# Designing a nanobody against a DinB family protein

The target was a DinB family protein from Phycisphaerae.

Target sequence: MSTLDQLLAHDAWTTQRLLEACGDLDNERLDRVFDMGPGTVRSTFIHIIGTMEHWADRIAERIRTQPAPDPSATIDDLKRRLEAAAAALRTVAEDVRSSGRGREMMEVTYEGTCYRFTRGIALVHVATHGMHHRAQIINMLRRLGVDHGIEGDAIEWELAGEPMVGAE

Starting nanobody, numbered sequentially along the chain: QVQLVESGGGLVQPRGSLRLSCAASGFSVSEYIVSWYRQAPGKEREMVSTIDGYTGVTNYSDSVKGRFTISRDNAKNTVYLHMNSLKPEDTAVYYCNAYSGFPSPWGQGTQVTVSS

Computed backbone of the complex, before any changes:
């Protein structure tokens, strides 16, 4: 298992752990507004998972394959969607590695500005993006008084036995 | 690099309406989280509303929920704040800000004044 595979596996698994920690939250707490990130626990999960899907398509150079997530998606809906997103990213990462395209440049244009970066760094970006927003979720959960033992460190994933989200 | 310019403020009577615009350059509003903030004299800046550019999900502070609507026009790369049922306590300088892990610099803002 490559370091990138470990990074992506930790990313998906830690998002799943946080979703599980939120399984008993009512809609009022899921939708409580905070001045950070997308604004709520629910919308931040939607953002993480939607971004995973978007980048999987972008790295594979295909048009968006998934509709925007339902803004009222339940925790169970988000768990299922995460499993599919994690599997899609894993497939894209394997294709990039097996074809030797990790250093191949890709382009993204925003408002007339062209950005160029490697396919490999785009995969790393997904994981660091996920870590960033999970820190916001952990902060929101603390403010909501939700007791969980999740710090989100990569070591937690290895100590848990290297779990793989969405594997069959 | 990322720049946001606020406009559309003005003087309005109580229960009136106003639309603010946030014109973005250097990024696509469909790729960022864009938020409206406001700052009244002597008060801290507070978040009013947010729109996730990718998911389209919107959120509102309790003080404006039901009265304000955030929206976007991707073709114009612009985010709007539609303010209805305005009250004197809505008087503030309104700012928009983009977030992708790092907030954009604050602009000049646009003044909204609701006469009492």
């Amino acid at each position: 298992m490559s370091t990138l595979d470990q990074l992506l596996a930790h990313d998906a698994w830690t998002t799943q752990r946080l979703l599980e920690a939120c399984g008993d939250l009512d809609n009022e707490r899921l939708d409580r507004v905070f001045d950070m990130g997308p604004g709520t626990v629910r919308s931040t999960f939607i953002h993480i998972i939607g971004t995973m899907e978007h980048w999987a398509d972008r790295i594979a150079e295909r048009i968006r394959t998934q509709p925007a997530p339902d803004p009222s998606a339940t925790i169970d809906d988000l768990k299922r969607r995460l499993e599919a997103a994690a599997a899609a990213l894993r497939t894209v990462a394997e294709d990039v590695r097996s074809s030797g395209r990790g250093r191949e440049m890709m382009e993204v244009t925003y408002e007339g500005t062209c950005y160029r970066f490697t396919r490999g760094i785009a995969l790393v970006h997904v994981a660091t993006h996920g870590m960033h927003h999970r820190a916001q979720i952990i902060n929101m959960l603390r403010r909501l008084g939700v007791d969980h033992g999740i710090e989100g460190d990569a070591i937690e994933w290895e100590l848990a036995g290297e779990p793989m989200v969405g594997a069959e | 690099q990322v720049q946001l310019v606020e406009s559309g403020g003005g003087l309005v009577q109580p229960r009136g309406s106003l639309r603010l615009s946030c014109a973005a350059s250097g990024f696509s509003v469909s790729e960022y989280i864009v938020s409206w903030y406001r700052q009244a004299p002597g008060k801290e800046r507070e978040m009013v509303s947010t729109i996730d550019g990718y998911t389209g999900v919107t959120n509102y502070s309790d003080s404006v929920k039901g009265r304000f609507t955030i929206s976007r026009d991707n073709a114009k790369n612009t985010v709007y704040l539609h303010m209805n049922s305005l009250k004197p306590e809505d008087t503030a300088v309104y700012y928009c800000n983009a977030y992708s892990g790092f907030p954009s610099p604050w602009g000049q803002g646009t003044q909204v004044t609701v006469s009492s």

All structures and binding outcomes here came from a model's predictions, and none was measured at the bench.

## Around the three binding loops

We began with S28K/G101D, in the binder's CDR1 and CDR3. The starting design, our template, had no reliable pose, so neither old residue had known partners. The pair rendered the binder less sticky in the prediction, and the mutant also lacked a dependable pose.

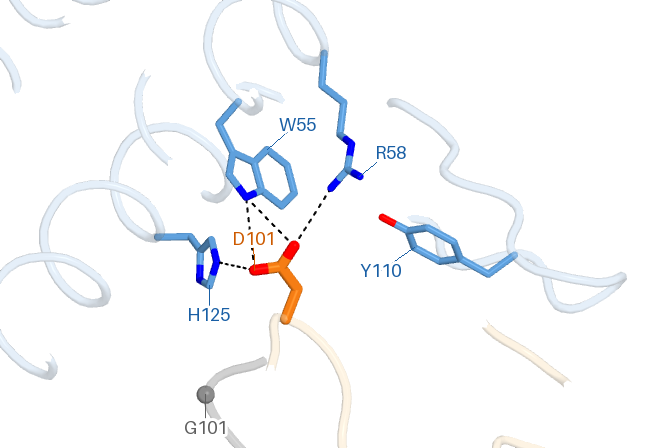
G101D near target W55, R58, Y110 and H125, with the old binder overlaid on the new pose (old side chain gray, new orange, target residues blue). The close-ups each come from a single predicted structure, whose polar contacts are dashed; a bond that most other predictions lack is treated as absent in the text.

Next came I33Q, which put a polar amide in place of a CDR1 isoleucine with no assignable contacts. It was expected to weaken the complex. The pose remained uncertain, leaving the cause open.

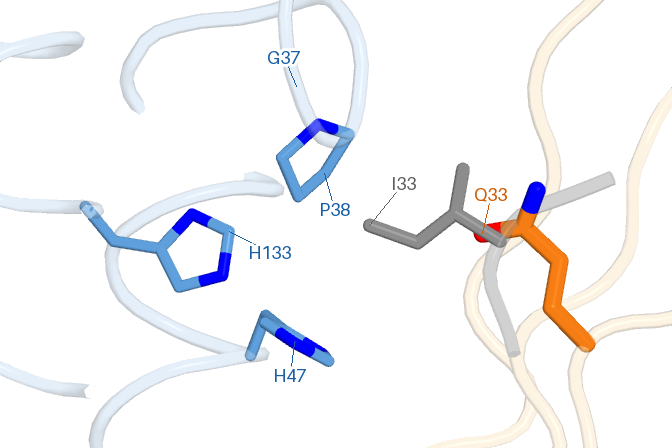
I33Q with target G37, P38, H47 and H133.

F27H/D52T changed a CDR1 aromatic and a CDR2 acid, neither with established partners. Predicted binding afterward was reduced, and no trustworthy pose emerged to explain it.

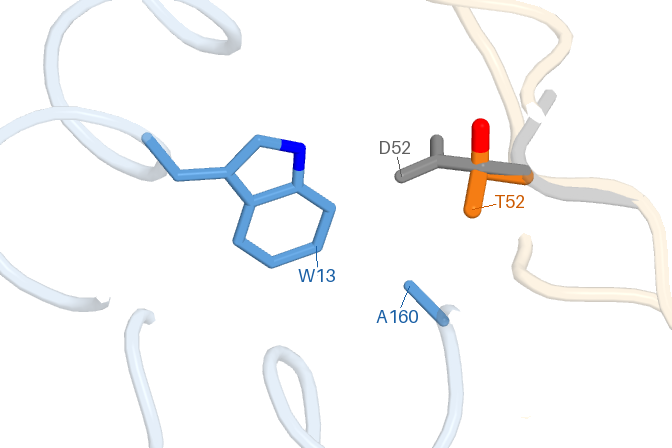
D52T near target W13 and A160, with the old binder overlaid on the new pose.

N59S shortened a polar CDR2 side chain whose contacts were likewise unknown. It seemed to hurt modelled binding, again without a settled pose.

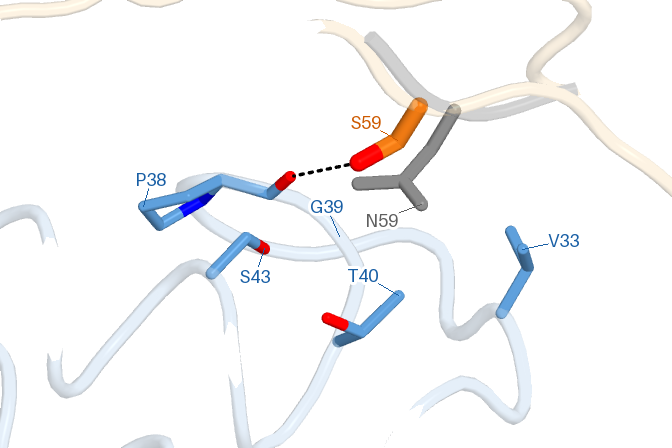
N59S with target V33, P38, G39, T40 and S43.

D52N took the charge off the binder's still unplaced D52 while keeping its shape. The model made this mutant less sticky and could not position it with confidence.

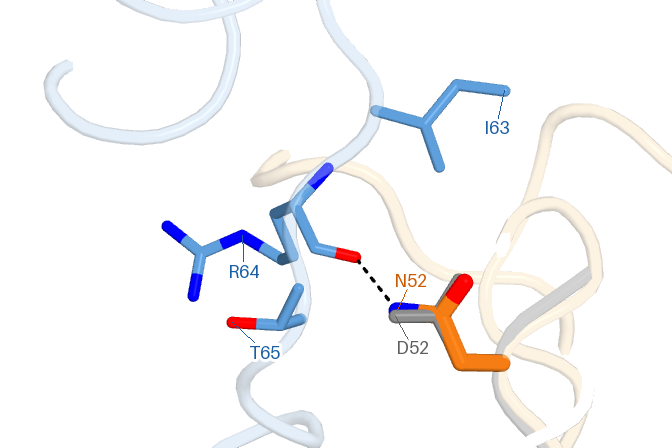
D52N near target I63, R64 and T65, with the old binder overlaid on the new pose.

D52M gave the same position a flexible, hydrophobic side chain. This too was expected to weaken the complex. With two unlike replacements faring poorly, the aspartate looked useful, though no contacts showed why.

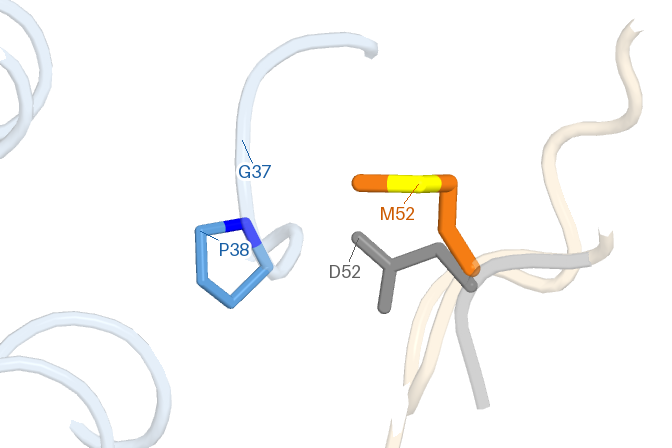
D52M near target G37 and P38, with the old binder overlaid on the new pose.

T55F/V57S enlarged one CDR2 residue and made another small and polar, neither having defined partners. Computed binding was about unchanged. The pose was still unresolved, so we kept the template.

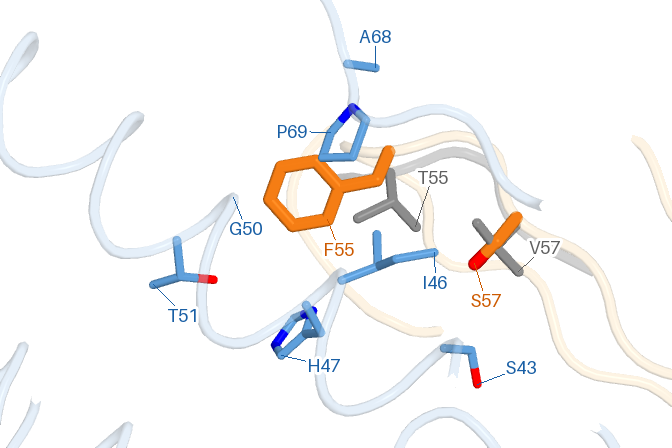
T55F/V57S with target S43, I46, H47, G50, T51, A68 and P69.

S104N swapped a CDR3 serine, also without known contacts, for asparagine. It seemed to help predicted binding, and the mutant became the template. The binder now had a credible pose, yet its N104 made no consistent contact with the target, so the contacts did not explain the gain.

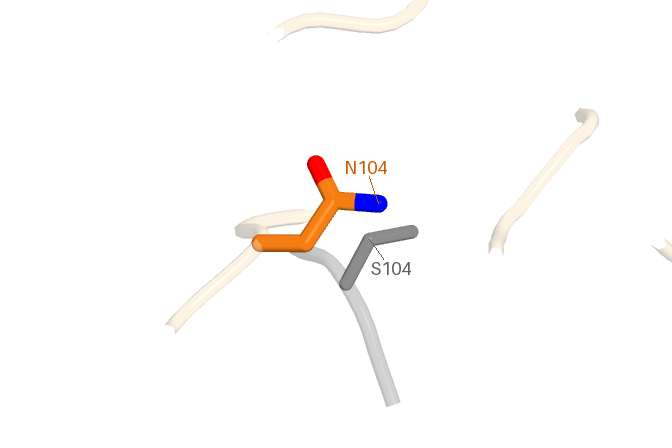
S104N, with no target residue near enough to draw.

## The helical face and its neighboring loops

Y54I/S100D changed CDR2 and CDR3 together. The binder's Y54 had hydrogen-bonded to the backbone of target G50 and rested against target G50, H54 and R64, while its S100 had no lasting partner. The pair rendered the binder far stickier in the model and was carried forward.

The new I54 lay against target H47 and G50, and binder D100 still lacked a regular contact. Glycine leaves a shallow hollow on a helix, which a branched hydrocarbon may have filled better than a ring. Neither substitution was tested alone, however.

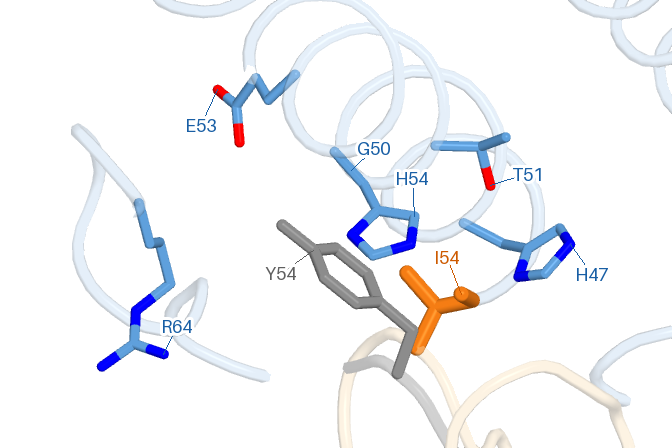
Y54I with target H47, G50, T51, E53, H54 and R64.

D100K then reversed the charge of that unengaged CDR3 aspartate. It was expected to leave the complex about as strong, so the template stayed. The lysine found no stable partner either, suggesting that charge here mattered little in this template.

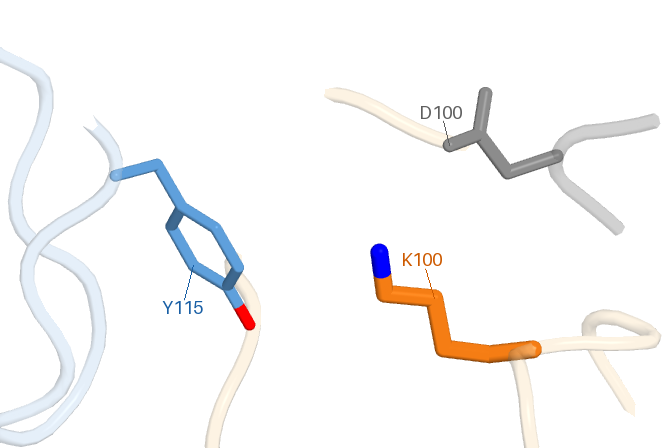
D100K near target Y115, with the old binder overlaid on the new pose.

I33F/D52S altered two binder residues that met target H47. Binder I33 nestled against it and against the target's loop residues G37 and P38, while binder D52 touched it and formed a hydrogen bond. Predicted binding afterward was sharply reduced, and the pose became unreliable. The ring may have crowded the loop, or serine may have been too short to reach the histidine, but the pair could not separate these ideas.

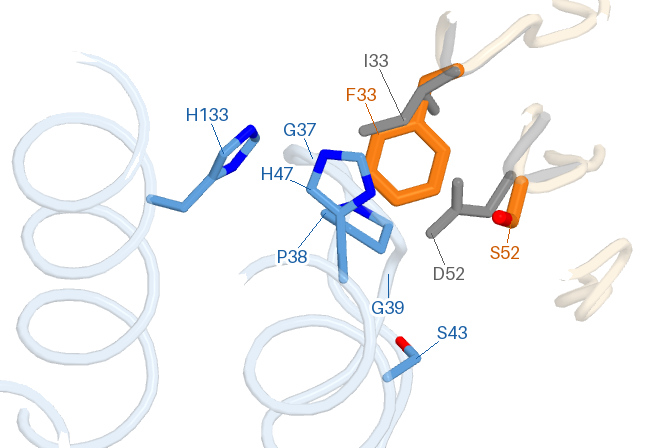
I33F/D52S with target G37, P38, G39, S43, H47 and H133, the mutant overlaid on the template's pose.

E31H/D52N neutralized two binder acids. E31, in CDR1, had a salt bridge to target R58 and hydrogen bonds to target H54 and Y110, and D52 had its bond to target H47. The pair seemed to hurt modelled binding badly, and no convincing pose survived. Histidine cannot replace a carboxylate opposite arginine, which probably mattered, but D52N had already been unfavorable alone.

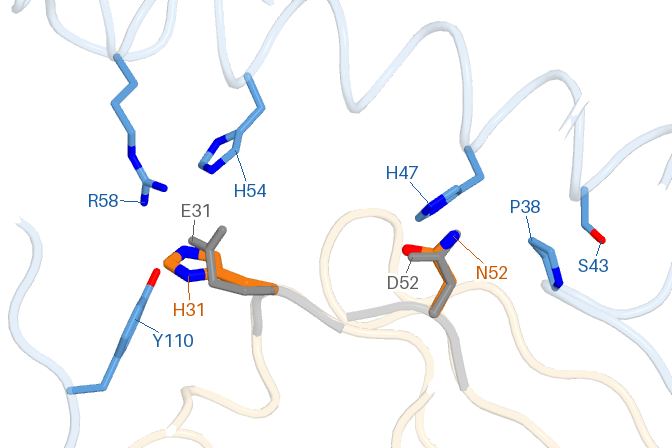
E31H/D52N with target P38, S43, H47, H54, R58 and Y110, the mutant overlaid on the template's pose.

## The edges of the helical face

S28Q/T55A lengthened the binder's S28, which sat against target Y110, and trimmed its T55, which touched target I46 and P69. This rendered the binder much less sticky in the prediction. The glutamine still reached target Y110, but the alanine kept only target P69. Lost packing on the target's I46 was a plausible cause, though the larger glutamine may have contributed.

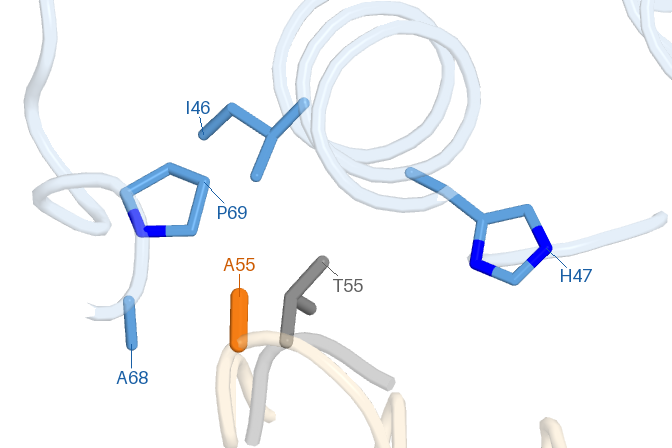
T55A with target I46, H47, A68 and P69.

T55V/V57P replaced that same threonine, along with the binder valine that leaned on target P71. The pair was expected to weaken the complex greatly.

The new V55 actually touched more of the target, namely I46, H47, G50 and P69, while the proline only grazed target S43 and I46. Binder I54 slipped off target G50 and gained a backbone hydrogen bond to target R64. Proline's rigid backbone or the loss of threonine's hydroxyl may have reshaped CDR2, and the added contacts evidently did not compensate.

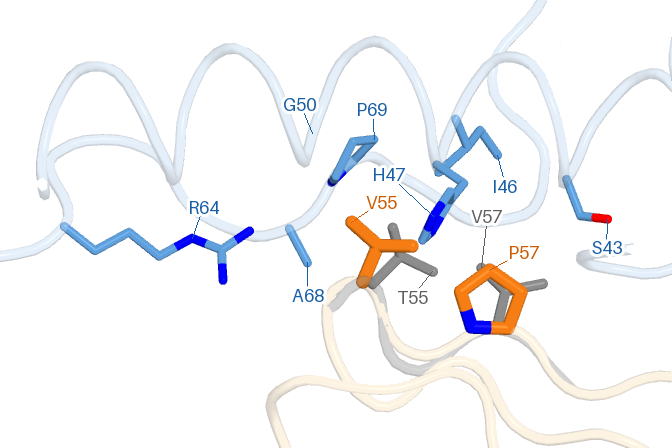
T55V/V57P with target S43, I46, H47, G50, R64, A68 and P69.

## CDR3 and CDR2 among the target's histidines

Y99M replaced a CDR3 tyrosine that lay against target H132 and hydrogen-bonded to target H132 and Q136. Predicted binding afterward was improved, and this mutant became the template.

The methionine gave up those bonds and settled on target G37. Elsewhere, binder D100 came to rest on target H133, and binder V57 on target I46. A slimmer, flexible side chain may have let the whole binder seat more closely, outweighing the lost hydrogen bonds.

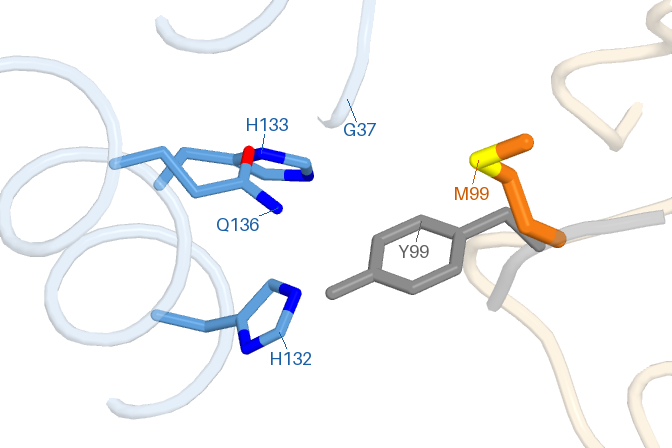
Y99M with target G37, H132, H133 and Q136.

I54V/N59L changed two CDR2 residues. Binder I54 now covered target H47, G50 and H54, while binder N59 hydrogen-bonded to target S43 and the backbone of target P38. The pair seemed to hurt computed binding and was set aside.

The valine's packing shrank to target H47, though its backbone bonded to target R64. The leucine touched target V33, G39 and T40 but could not make the amide's hydrogen bonds. Either loss could have explained the decline.

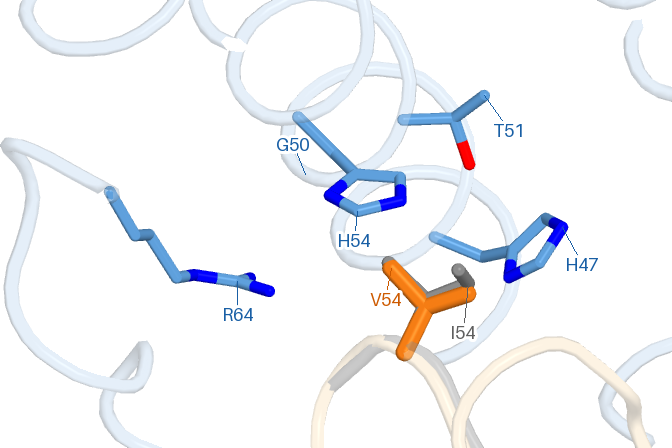
I54V with target H47, G50, T51, H54 and R64.

I54F, on its own, put a ring where the binder's isoleucine met those three helical residues. It rendered the binder less sticky in the model. Phenylalanine kept target H47 and H54 but missed G50, while binder T55 lost target P69 and binder D100 lost its packing on target H133. The ring probably held the binder slightly away, consistent with the earlier result on replacing tyrosine here.

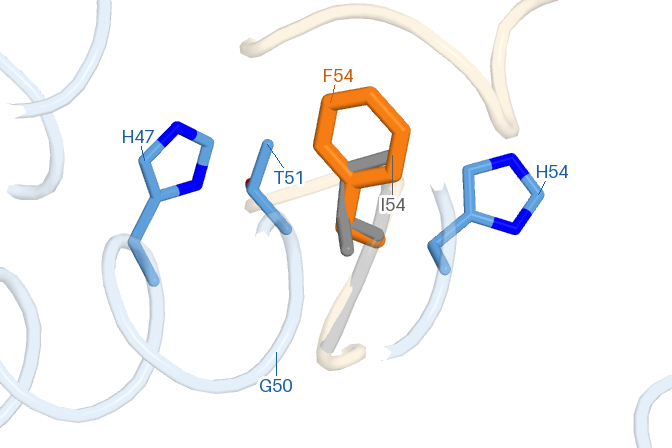
I54F with target H47, G50, T51 and H54.

## What the target wanted

The best design carried Y54I/Y99M/S100D/S104N. It had a confident pose and was predicted to bind far better than the start.

Final sequence: QVQLVESGGGLVQPRGSLRLSCAASGFSVSEYIVSWYRQAPGKEREMVSTIDGITGVTNYSDSVKGRFTISRDNAKNTVYLHMNSLKPEDTAVYYCNAMDGFPNPWGQGTQVTVSS

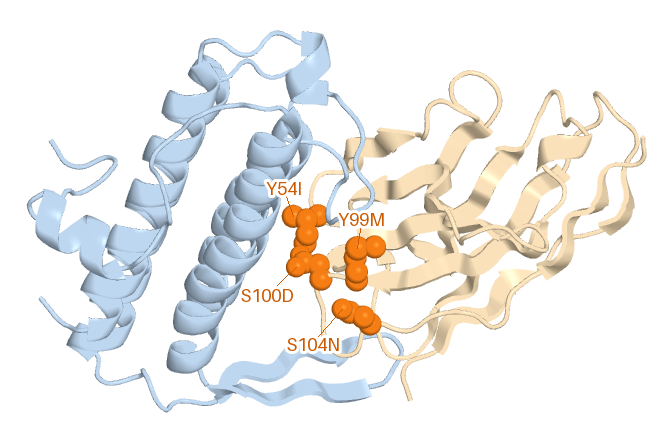
The final complex, with the target pale blue, the binder pale orange and side chains that differ from the start as orange spheres.

The predictions favored medium-sized aliphatic side chains on the binder: I54 over target H47, G50 and H54, M99 on target G37, and I33 against target G37, P38 and H47. Beside them, the binder's compact T55 and V57 covered target I46, P69 and P71.

They also favored keeping the binder's polar anchors: acidic E31 for target R58, H54 and Y110, acidic D52 for target H47, and the N59 amide for target S43 and the P38 backbone. Binder D100 ended up hydrogen-bonded to target H47, H129 and H133, although lysine had been tolerated there before Y99M. Binder N104 was preferred to serine for reasons the contacts left unclear.

Around the rim, binder S28 met target Y110. Binder G26, Y37 and N77 hydrogen-bonded to target Y115, D35 and E111 respectively, and binder M47 rested on target D35, but these four were never varied.

The predictions argued against aromatic rings at binder positions 54 and 99 and against replacing D52. Less certainly, since the evidence came from double mutants, they disfavored bulk at binder position 33, loss of the acid at 31, smaller side chains at 54 or 55, and proline at 57.